# A nanobody against a lipocalin-like protein, one round at a time

The target is the lipocalin-like domain-containing protein from Acinetobacter nectaris; the binder is a nanobody.

Target sequence: MKLYRTIILLSCSIPLIACAQTNSILKGQENFIGHWKAPHSEIVVDRNGTFKYSSAYQTENKTANTFEQSSSQSNISAPISQINNQKIQVGTGDFSTTFNVNKPPYQQNGAWHMTINSENYSK

Starting nanobody: QVQLVETGGGLVQPGGSLRLSCTASGFTFSIFVMTWYRQAPGKQRELVAVISSNGGSTNYTDSVRGRFTISRDNTKNMVYLQMNSLKPEDTAVYYCNVLFSSSWGQGTQVTVSS

Modelled complex:
């Protein structure tokens, strides 16, 4: 039926339909896809194969007489070159950045969790 | 507020040397690949040097290879750029950054002039 094939083709040609297509780098690792939050950082694994990492560090310097607080941000956005149950790698070769997967995505208490570089994320 | 802070720029004569320092906040520094970029007036920001997270690998743009050396000290959260045999065309604002980051600090001005 031409109508069913036309609907399928239309579903692949719209930006929302392009968001349904999963980059081949994520094949078998689709549970990583999403927006993950930890207390001081966020990870986005986009269906298009982009990895984003945002963090805000607050450093507190306390003395008997003073309280100082500073913050810093690291915002990375790059294509995933490798993703599995042991690591998420962005960039290639000797200048790749590797995020260690301590616990790959799992469900617990109705939510998804993972542990990356010893930080606990949920979505 | 301290994030990535570049220091050590200045005015120097051609053939001179400067050492730039980059101080990073936070203990995640050691997992990231670090870079130096520069931006001359009227030009796009360009990559100058890159160093792997453990410091084991470095690379440079062709115009600085053999003159500049990037290094890091992960115990101090520091990145350095040793600049030797400076030329007027090295005049720029120099920035350190985490590779793939779009967030930029103020940079440090290097001016090479006779």
């Amino acid at each position: 039926m031409k109508l069913y094939r036309t609907i399928i083709l239309l579903s692949c040609s719209i930006p929302l339909i392009a968001c349904a297509q999963t980059n081949s780098i994520l094949k078998g690792q689709e549970n990583f896809i999403g927006h993950w939050k930890a207390p001081h950082s966020e990870i986005v694994v986009d269906r298009n194969g982009t990895f984003k990492y945002s963090s805000a560090y607050q450093t507190e310097n306390k003395t008997a007489n003073t309280f100082e607080q500073s913050s810093s941000q690291s915002n990375i956005s790059a294509p995933i070159s490798q993703i599995n149950n042991q690591k998420i790698q962005v960039g290639t070769g000797d200048f790749s950045t590797t995020f260690n997967v301590n616990k790959p995505p799992y469900q617990q208490n109705g939510a998804w969790h993972m542990t990356i570089n010893s930080e606990n994320y949920s979505k | 507020q301290v994030q990535l802070v570049e220091t050590g720029g200045g005015l120097v004569q051609p053939g001179g040397s400067l050492r730039l320092s980059c101080t990073a906040s936070g203990f995640t520094f050691s997992i990231f690949v670090m870079t130096w970029y520069r931006q001359a007036p009227g030009k796009q920001r360009e990559l100058v040097a890159v160093i792997s997270s453990n410091g084991g690998s470095t690379n440079y743009t062709d115009s600085v290879r053999g003159r500049f050396t990037i290094s890091r000290d992960n115990t101090k959260n520091m990145v350095y750029l040793q600049m030797n045999s400076l030329k007027p065309e090295d005049t720029a604002v120099y920035y350190c950054n985490v590779l793939f980051s779009s967030s930029w600090g103020q940079g440090t001005q290097v001016t090479v002039s006779s």

Structures and outcomes here are computed, not measured: each effect comes from comparing the interface scores that a structure prediction model gives. Residues are numbered sequentially along each chain, not by an antibody scheme.

1. Round 1 tests F100V in CDR3 of the starting design, which serves as the baseline. The predicted grip of the F100V variant on the target loosens greatly. In the baseline, F100 pairs backbone to backbone with the target's S77 and packs on its A78, V90 and G91. With valine the model finds no placement it trusts, so the new contacts are unknown. Presumably the smaller, non-aromatic side chain fills this site poorly. The baseline stays.

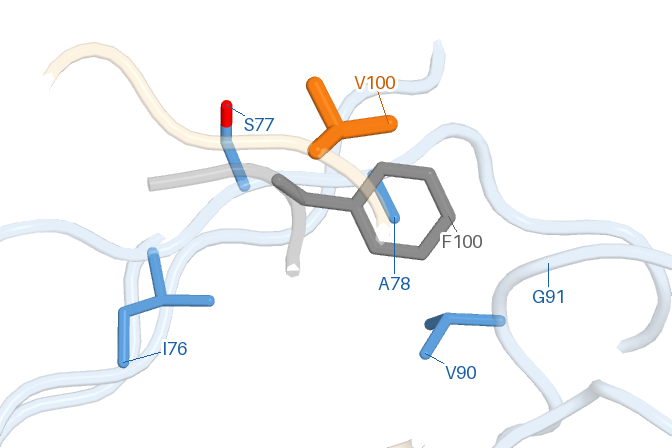
Close-up of F100V, with the old side chain in gray, the new one in orange and the target's I76, S77, A78, V90 and G91 in blue. Here and below, any dashes link polar atoms that lie close in one sampled model; some don't hold up in repeat predictions, and the text doesn't count them.

2. Round 2 makes V33K + V50A, one mutation in CDR1 and one in CDR2. Scoring of V33K + V50A against the target places it far below the baseline, as a prediction. Both valines pack on the target's F95, and neither replacement gets a trustworthy pose. A charged lysine and a smaller alanine probably both suit an aromatic ring less well than valine does, but the round cannot say which mutation costs more. The baseline stays.

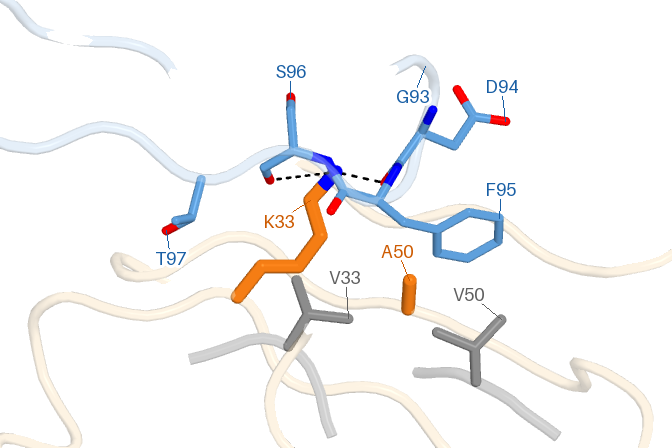
Close-up of V33K and V50A, with the target's G93, D94, F95, S96 and T97 drawn.

3. Round 3 pairs F32Y in CDR1 with S103D in CDR3. It is F32Y + S103D whose consequences for binding are predicted here: binding worsens. F32 packs on the target's Y53, I76 and T97; Y32 keeps I76 and T97 but loses Y53. S103 hydrogen-bonds to the target's N75, and D103 holds that residue with more contacts, not fewer. The lost Y53 contact may therefore matter, though the pair is not separated. The baseline stays.

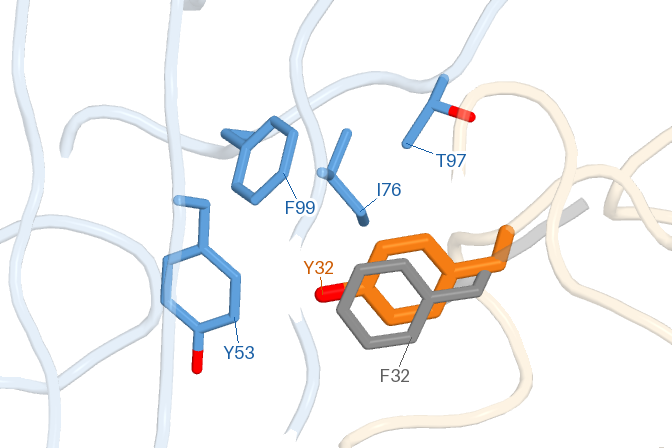
Close-up of F32Y, with the target's Y53, I76, T97 and F99 drawn.

4. Round 4 changes two CDR3 neighbors, L99E + F100Y. The double mutation is predicted to make little difference to binding. L99 only grazes the target's I76 and F95, and E99 does much the same, also brushing T97. Y100 still packs on the target's A78 and G91, but the backbone pairing with S77 and the contact with V90 are gone, as is S101's hydrogen bond to the backbone of N75. Tyrosine keeps an aromatic ring at position 100, which may be why the losses are tolerated. The baseline stays.

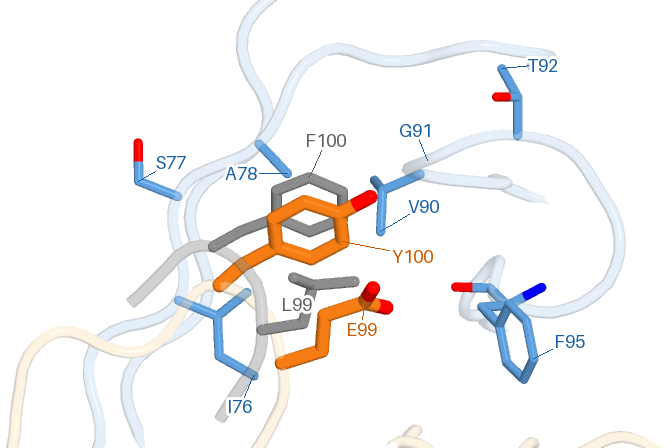
Close-up of L99E and F100Y, with the target's I76, S77, A78, V90, G91, T92 and F95 drawn.

5. Round 5 combines T28V in CDR1 with S52H in CDR2. The predicted grip of the T28V + S52H variant on the target loosens greatly. T28 has only a marginal contact with the target's Y57, while S52 packs on F95. Neither new residue is placed with confidence. Histidine is much bulkier than serine and may crowd the site near F95, but valine's share of the loss is unknown. The baseline stays.

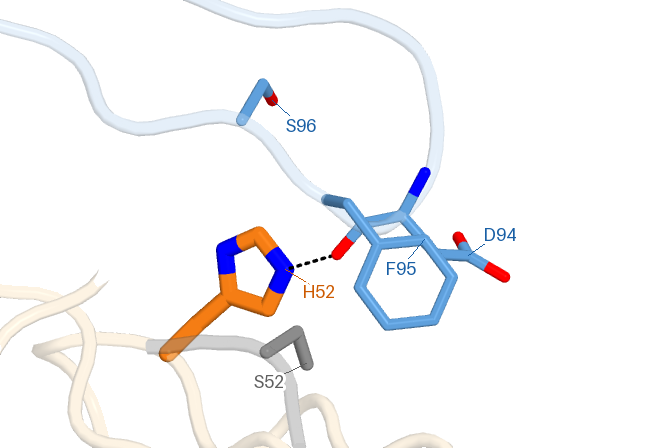
Close-up of S52H, with the target's D94, F95 and S96 drawn.

6. Round 6 makes I31R in CDR1 and S103T in CDR3. Scoring of I31R + S103T against the target places it below the baseline, as a prediction. Residue 31 touches the target's T97 and N117 only lightly, as isoleucine or as arginine. At 103, the hydrogen bond to the target's N75 is lost, leaving threonine with slight contact to S74 and N75. The whole binder also settles differently, so the drop cannot be pinned on either residue. The baseline stays.

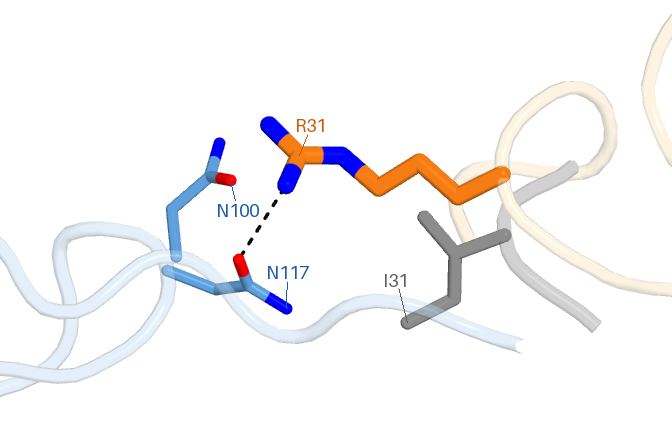
Close-up of I31R, with the target's N100 and N117 drawn.

7. Round 7 brings together S57T in CDR2 and S101N in CDR3. It is S57T + S101N whose consequences for binding are predicted here: binding worsens. S57 hydrogen-bonds to the target's D94; T57 still packs on D94 and F95 but loses that bond. N101 keeps the bond to the backbone of N75 and adds packing on I76, while neighboring S102 gains a backbone pairing with N75. The lost polar link to D94 is one plausible cause. The baseline stays.

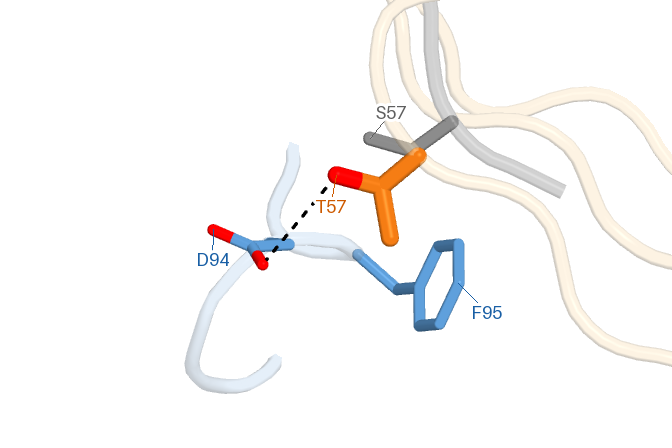
Close-up of S57T, with the target's D94 and F95 drawn.

8. Round 8 introduces two leucines, T28L in CDR1 and T58L in CDR2. T28L + T58L is predicted to improve binding. T28 merely brushes the target's Y57, whereas L28 packs on N117. Residue 58 stays at the margin of F95 before and after. The larger, greasier side chain at 28 may explain the predicted gain, since its contacts change most, but the two mutations arrive together. This variant becomes the new baseline, carrying L28 and L58.

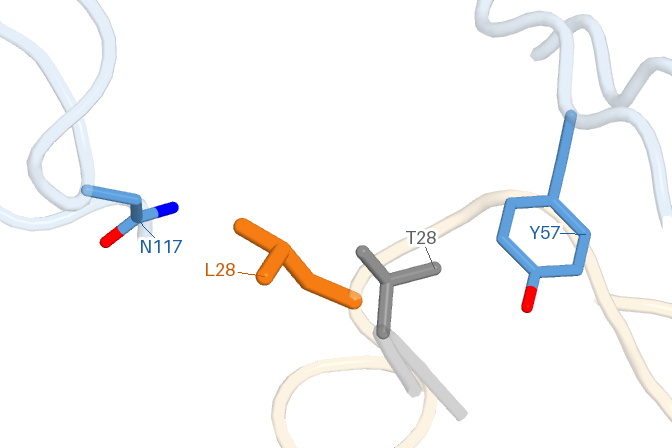
Close-up of T28L, with the target's Y57 and N117 drawn.

9. Round 9 tries S57L in CDR2 with F100S in CDR3. The predicted grip of the S57L + F100S variant on the target loosens greatly. S57 has its hydrogen bond to the target's D94, and F100 packs on A78 and G91 while pairing with S77. Neither replacement has a reliable pose. Leucine cannot make a side-chain hydrogen bond, and serine is small and polar where a ring was, so both changes could contribute. The baseline stays.

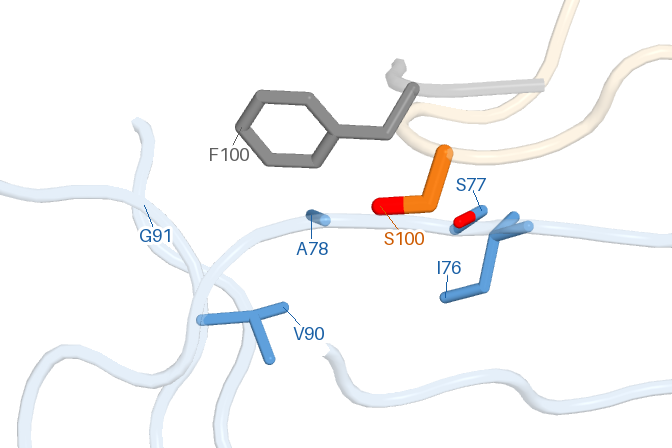
Close-up of F100S, with the variant laid onto the earlier design's pose and the target's I76, S77, A78, V90 and G91 drawn.

10. Round 10 makes a single mutation, L28S in CDR1. Scoring of L28S against the target places it far below the baseline, as a prediction. L28 packs on the target's N117; S28 has no lasting contact with the target at all. Serine is probably too small to replace leucine's contact, and because nothing else is mutated, the loss belongs to this position. The baseline stays.

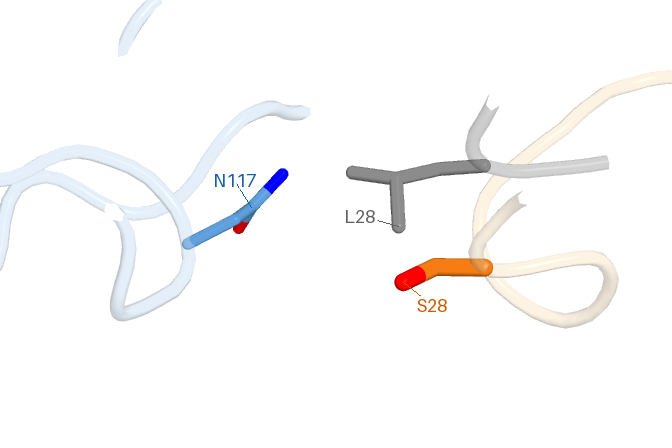
Close-up of L28S, with the target's N117 drawn.

11. Round 11 couples L58R in CDR2 with S101M in CDR3. It is L58R + S101M whose consequences for binding are predicted here: binding worsens. Residue 58 only skims the target's F95 either way. S101 hydrogen-bonds to the backbone of N75; M101 packs on S74 and I76 instead. Q1, V2 and S102 of the binder all gain contacts, yet the result is still poorer. Methionine's inability to replace serine's hydrogen bond may count here, though arginine's part is untested. The baseline stays.

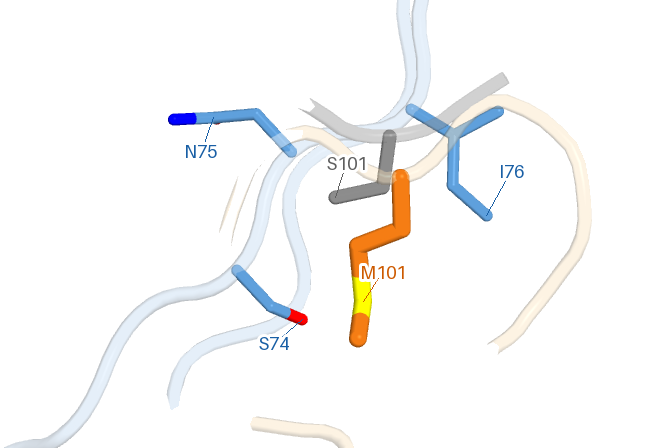
Close-up of S101M, with the target's S74, N75 and I76 drawn.

12. Round 12 makes L99K in CDR3. L99K is expected to improve binding. L99 lies near the target's I76 and F95 without real contact. K99 packs on F95 and its side chain hydrogen-bonds to that residue's backbone. The likely reason is that lysine can form a polar bond that leucine cannot. K99 joins the baseline.

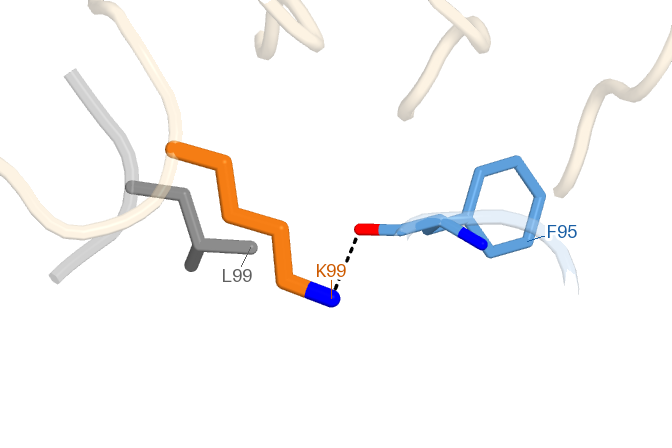
Close-up of L99K, with the target's F95 drawn.

13. Round 13 makes G26M + F27S, adjacent mutations in CDR1. The predicted grip of the G26M + F27S variant on the target tightens. Neither original residue has steady contact with the target. M26 packs on S74, S27 lies close to Y53, S55, A56 and Y57, and neighboring S25 now packs on Y57. In exchange, V98 loses its packing on I76 and K99 its packing on F95. Methionine's added bulk may help, but the mutations are not tested apart. Both enter the baseline.

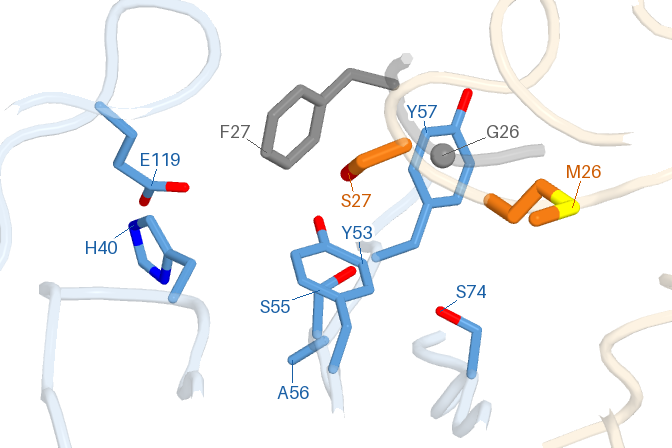
Close-up of G26M and F27S, with the target's H40, Y53, S55, A56, Y57, S74 and E119 drawn.

14. Round 14 places two lysines, L28K in CDR1 and S52K in CDR2. Scoring of L28K + S52K against the target places it below the baseline, as a prediction. L28 packs on the target's Y53 and N117; K28 instead bonds to the backbone of N117 and packs on E119. K52 leaves F95 for a salt bridge with D94, while S57 loses its contacts with both. The new charge pairing perhaps comes at the expense of packing and of S57's bond. The baseline stays.

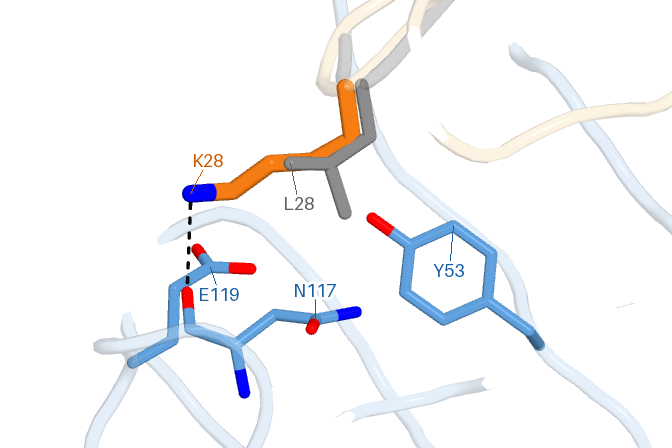
Close-up of L28K, with the target's Y53, N117 and E119 drawn.

15. Round 15 tests S57I in CDR2 with F100L in CDR3. It is S57I + F100L whose consequences for binding are predicted here: binding worsens greatly. I57 has no steady contact, so the bond to the target's D94 is gone. L100 packs on I76 and T97 but gives up S77, A78, V90 and G91. The binder's S27 gains hydrogen bonds to Y53 and S74, which do not rescue the design. Leucine is greasy but not aromatic, which may be its weakness at 100. The baseline stays.

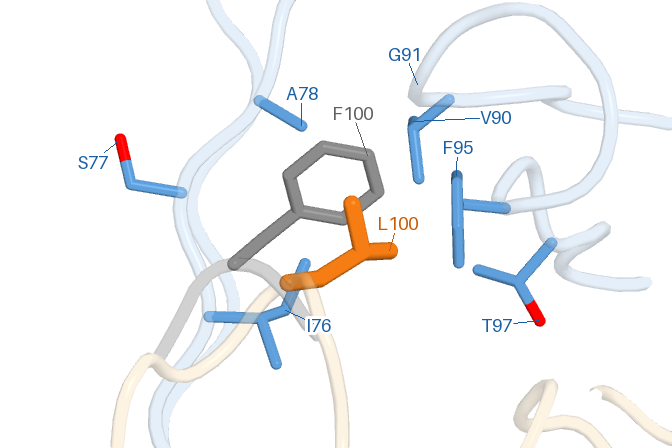
Close-up of F100L, with the target's I76, S77, A78, V90, G91, F95 and T97 drawn.

16. Round 16 makes K99R in CDR3. K99R is predicted to make little difference to binding. K99 hydrogen-bonds to the backbone of the target's F95; R99 keeps that bond and also packs on F95. Both side chains are long and positively charged, which likely makes them interchangeable here. The baseline stays.

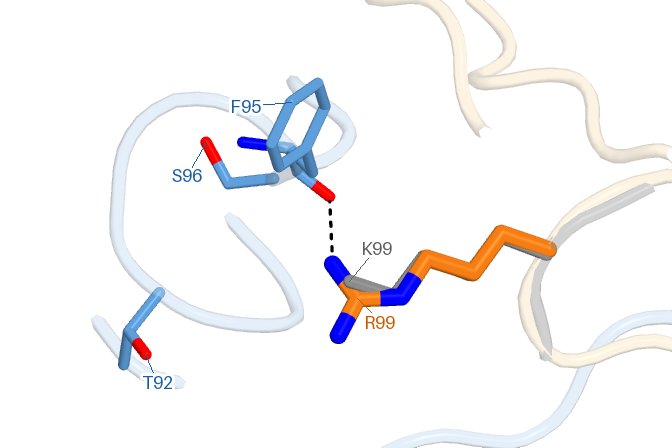
Close-up of K99R, with the target's T92, F95 and S96 drawn.

17. Round 17 combines S57R in CDR2 with F100Y in CDR3. The predicted grip of the S57R + F100Y variant on the target neither tightens nor loosens appreciably. R57 swaps serine's hydrogen bond to the target's D94 for a salt bridge, still packing on D94 and F95. Y100 keeps every listed contact of F100, including the pairing with S77. Arginine's positive charge suits the acidic D94, which may be why this change is tolerated. The baseline stays.

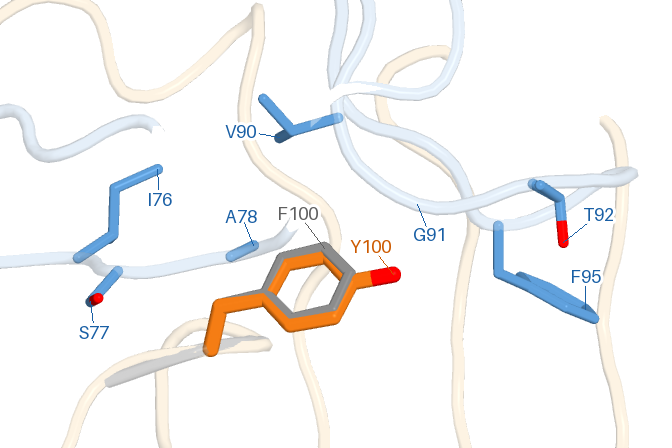
Close-up of F100Y, with the target's I76, S77, A78, V90, G91, T92 and F95 drawn.

18. Round 18 makes I31Q in CDR1. Scoring of I31Q against the target places it below the baseline, as a prediction. I31 now packs on the target's F99; Q31 gives that up for a hydrogen bond to N117. A polar side chain probably suits the aromatic F99 less well, and the new bond does not seem to make up for it. The baseline stays.

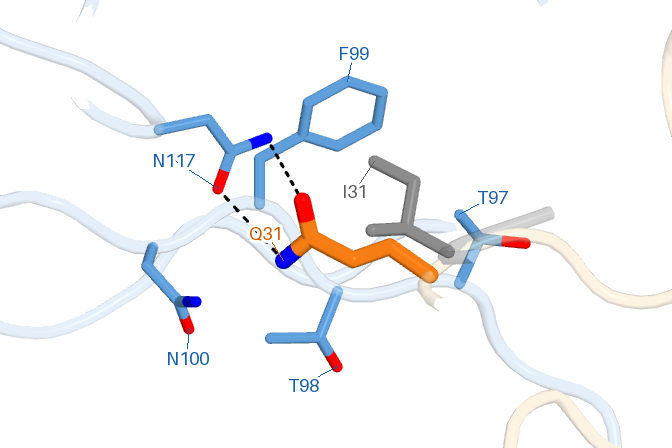
Close-up of I31Q, with the target's T97, T98, F99, N100 and N117 drawn.

The last baseline is the best design overall, predicted to bind far better than the start. It carries G26M, F27S, T28L, T58L and L99K.

Final design: QVQLVETGGGLVQPGGSLRLSCTASMSLFSIFVMTWYRQAPGKQRELVAVISSNGGSLNYTDSVRGRFTISRDNTKNMVYLQMNSLKPEDTAVYYCNVKFSSSWGQGTQVTVSS

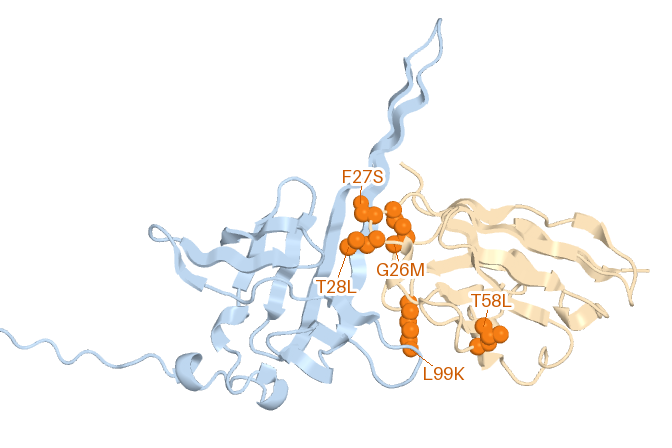
The whole final complex, with the target in pale blue, the binder in pale orange and the side chains that differ from the start as orange spheres.

What does this target want from a binder? The predictions favor an aromatic residue at 100, against the target's A78, V90 and G91: tyrosine holds level in both its trials, while every variant with valine, serine or leucine falls far behind, the last two alongside changes at 57. They favor leucine at 28, near Y53 and N117; serine there is costly by itself, and lysine and valine appear only in poorer pairs. At 31, isoleucine against F99 is preferred to glutamine.

Around the target's F95, the safest course is to keep V33 and V50 and a small serine at 52, though the evidence comes from paired mutations. At 99, a long, positively charged side chain that reaches F95's backbone is favored, lysine and arginine alike. At 57, the side chain should answer D94, by serine's hydrogen bond or arginine's salt bridge; greasy replacements there do badly, though always alongside a change at 100. Keeping S101, which bonds to the backbone of N75, also looks prudent, with less certainty. The predicted gain from M26 and S27 belongs to the pair. Above all, a new contact is not a gain in itself: several variants add bonds or packing and are still predicted to bind less well.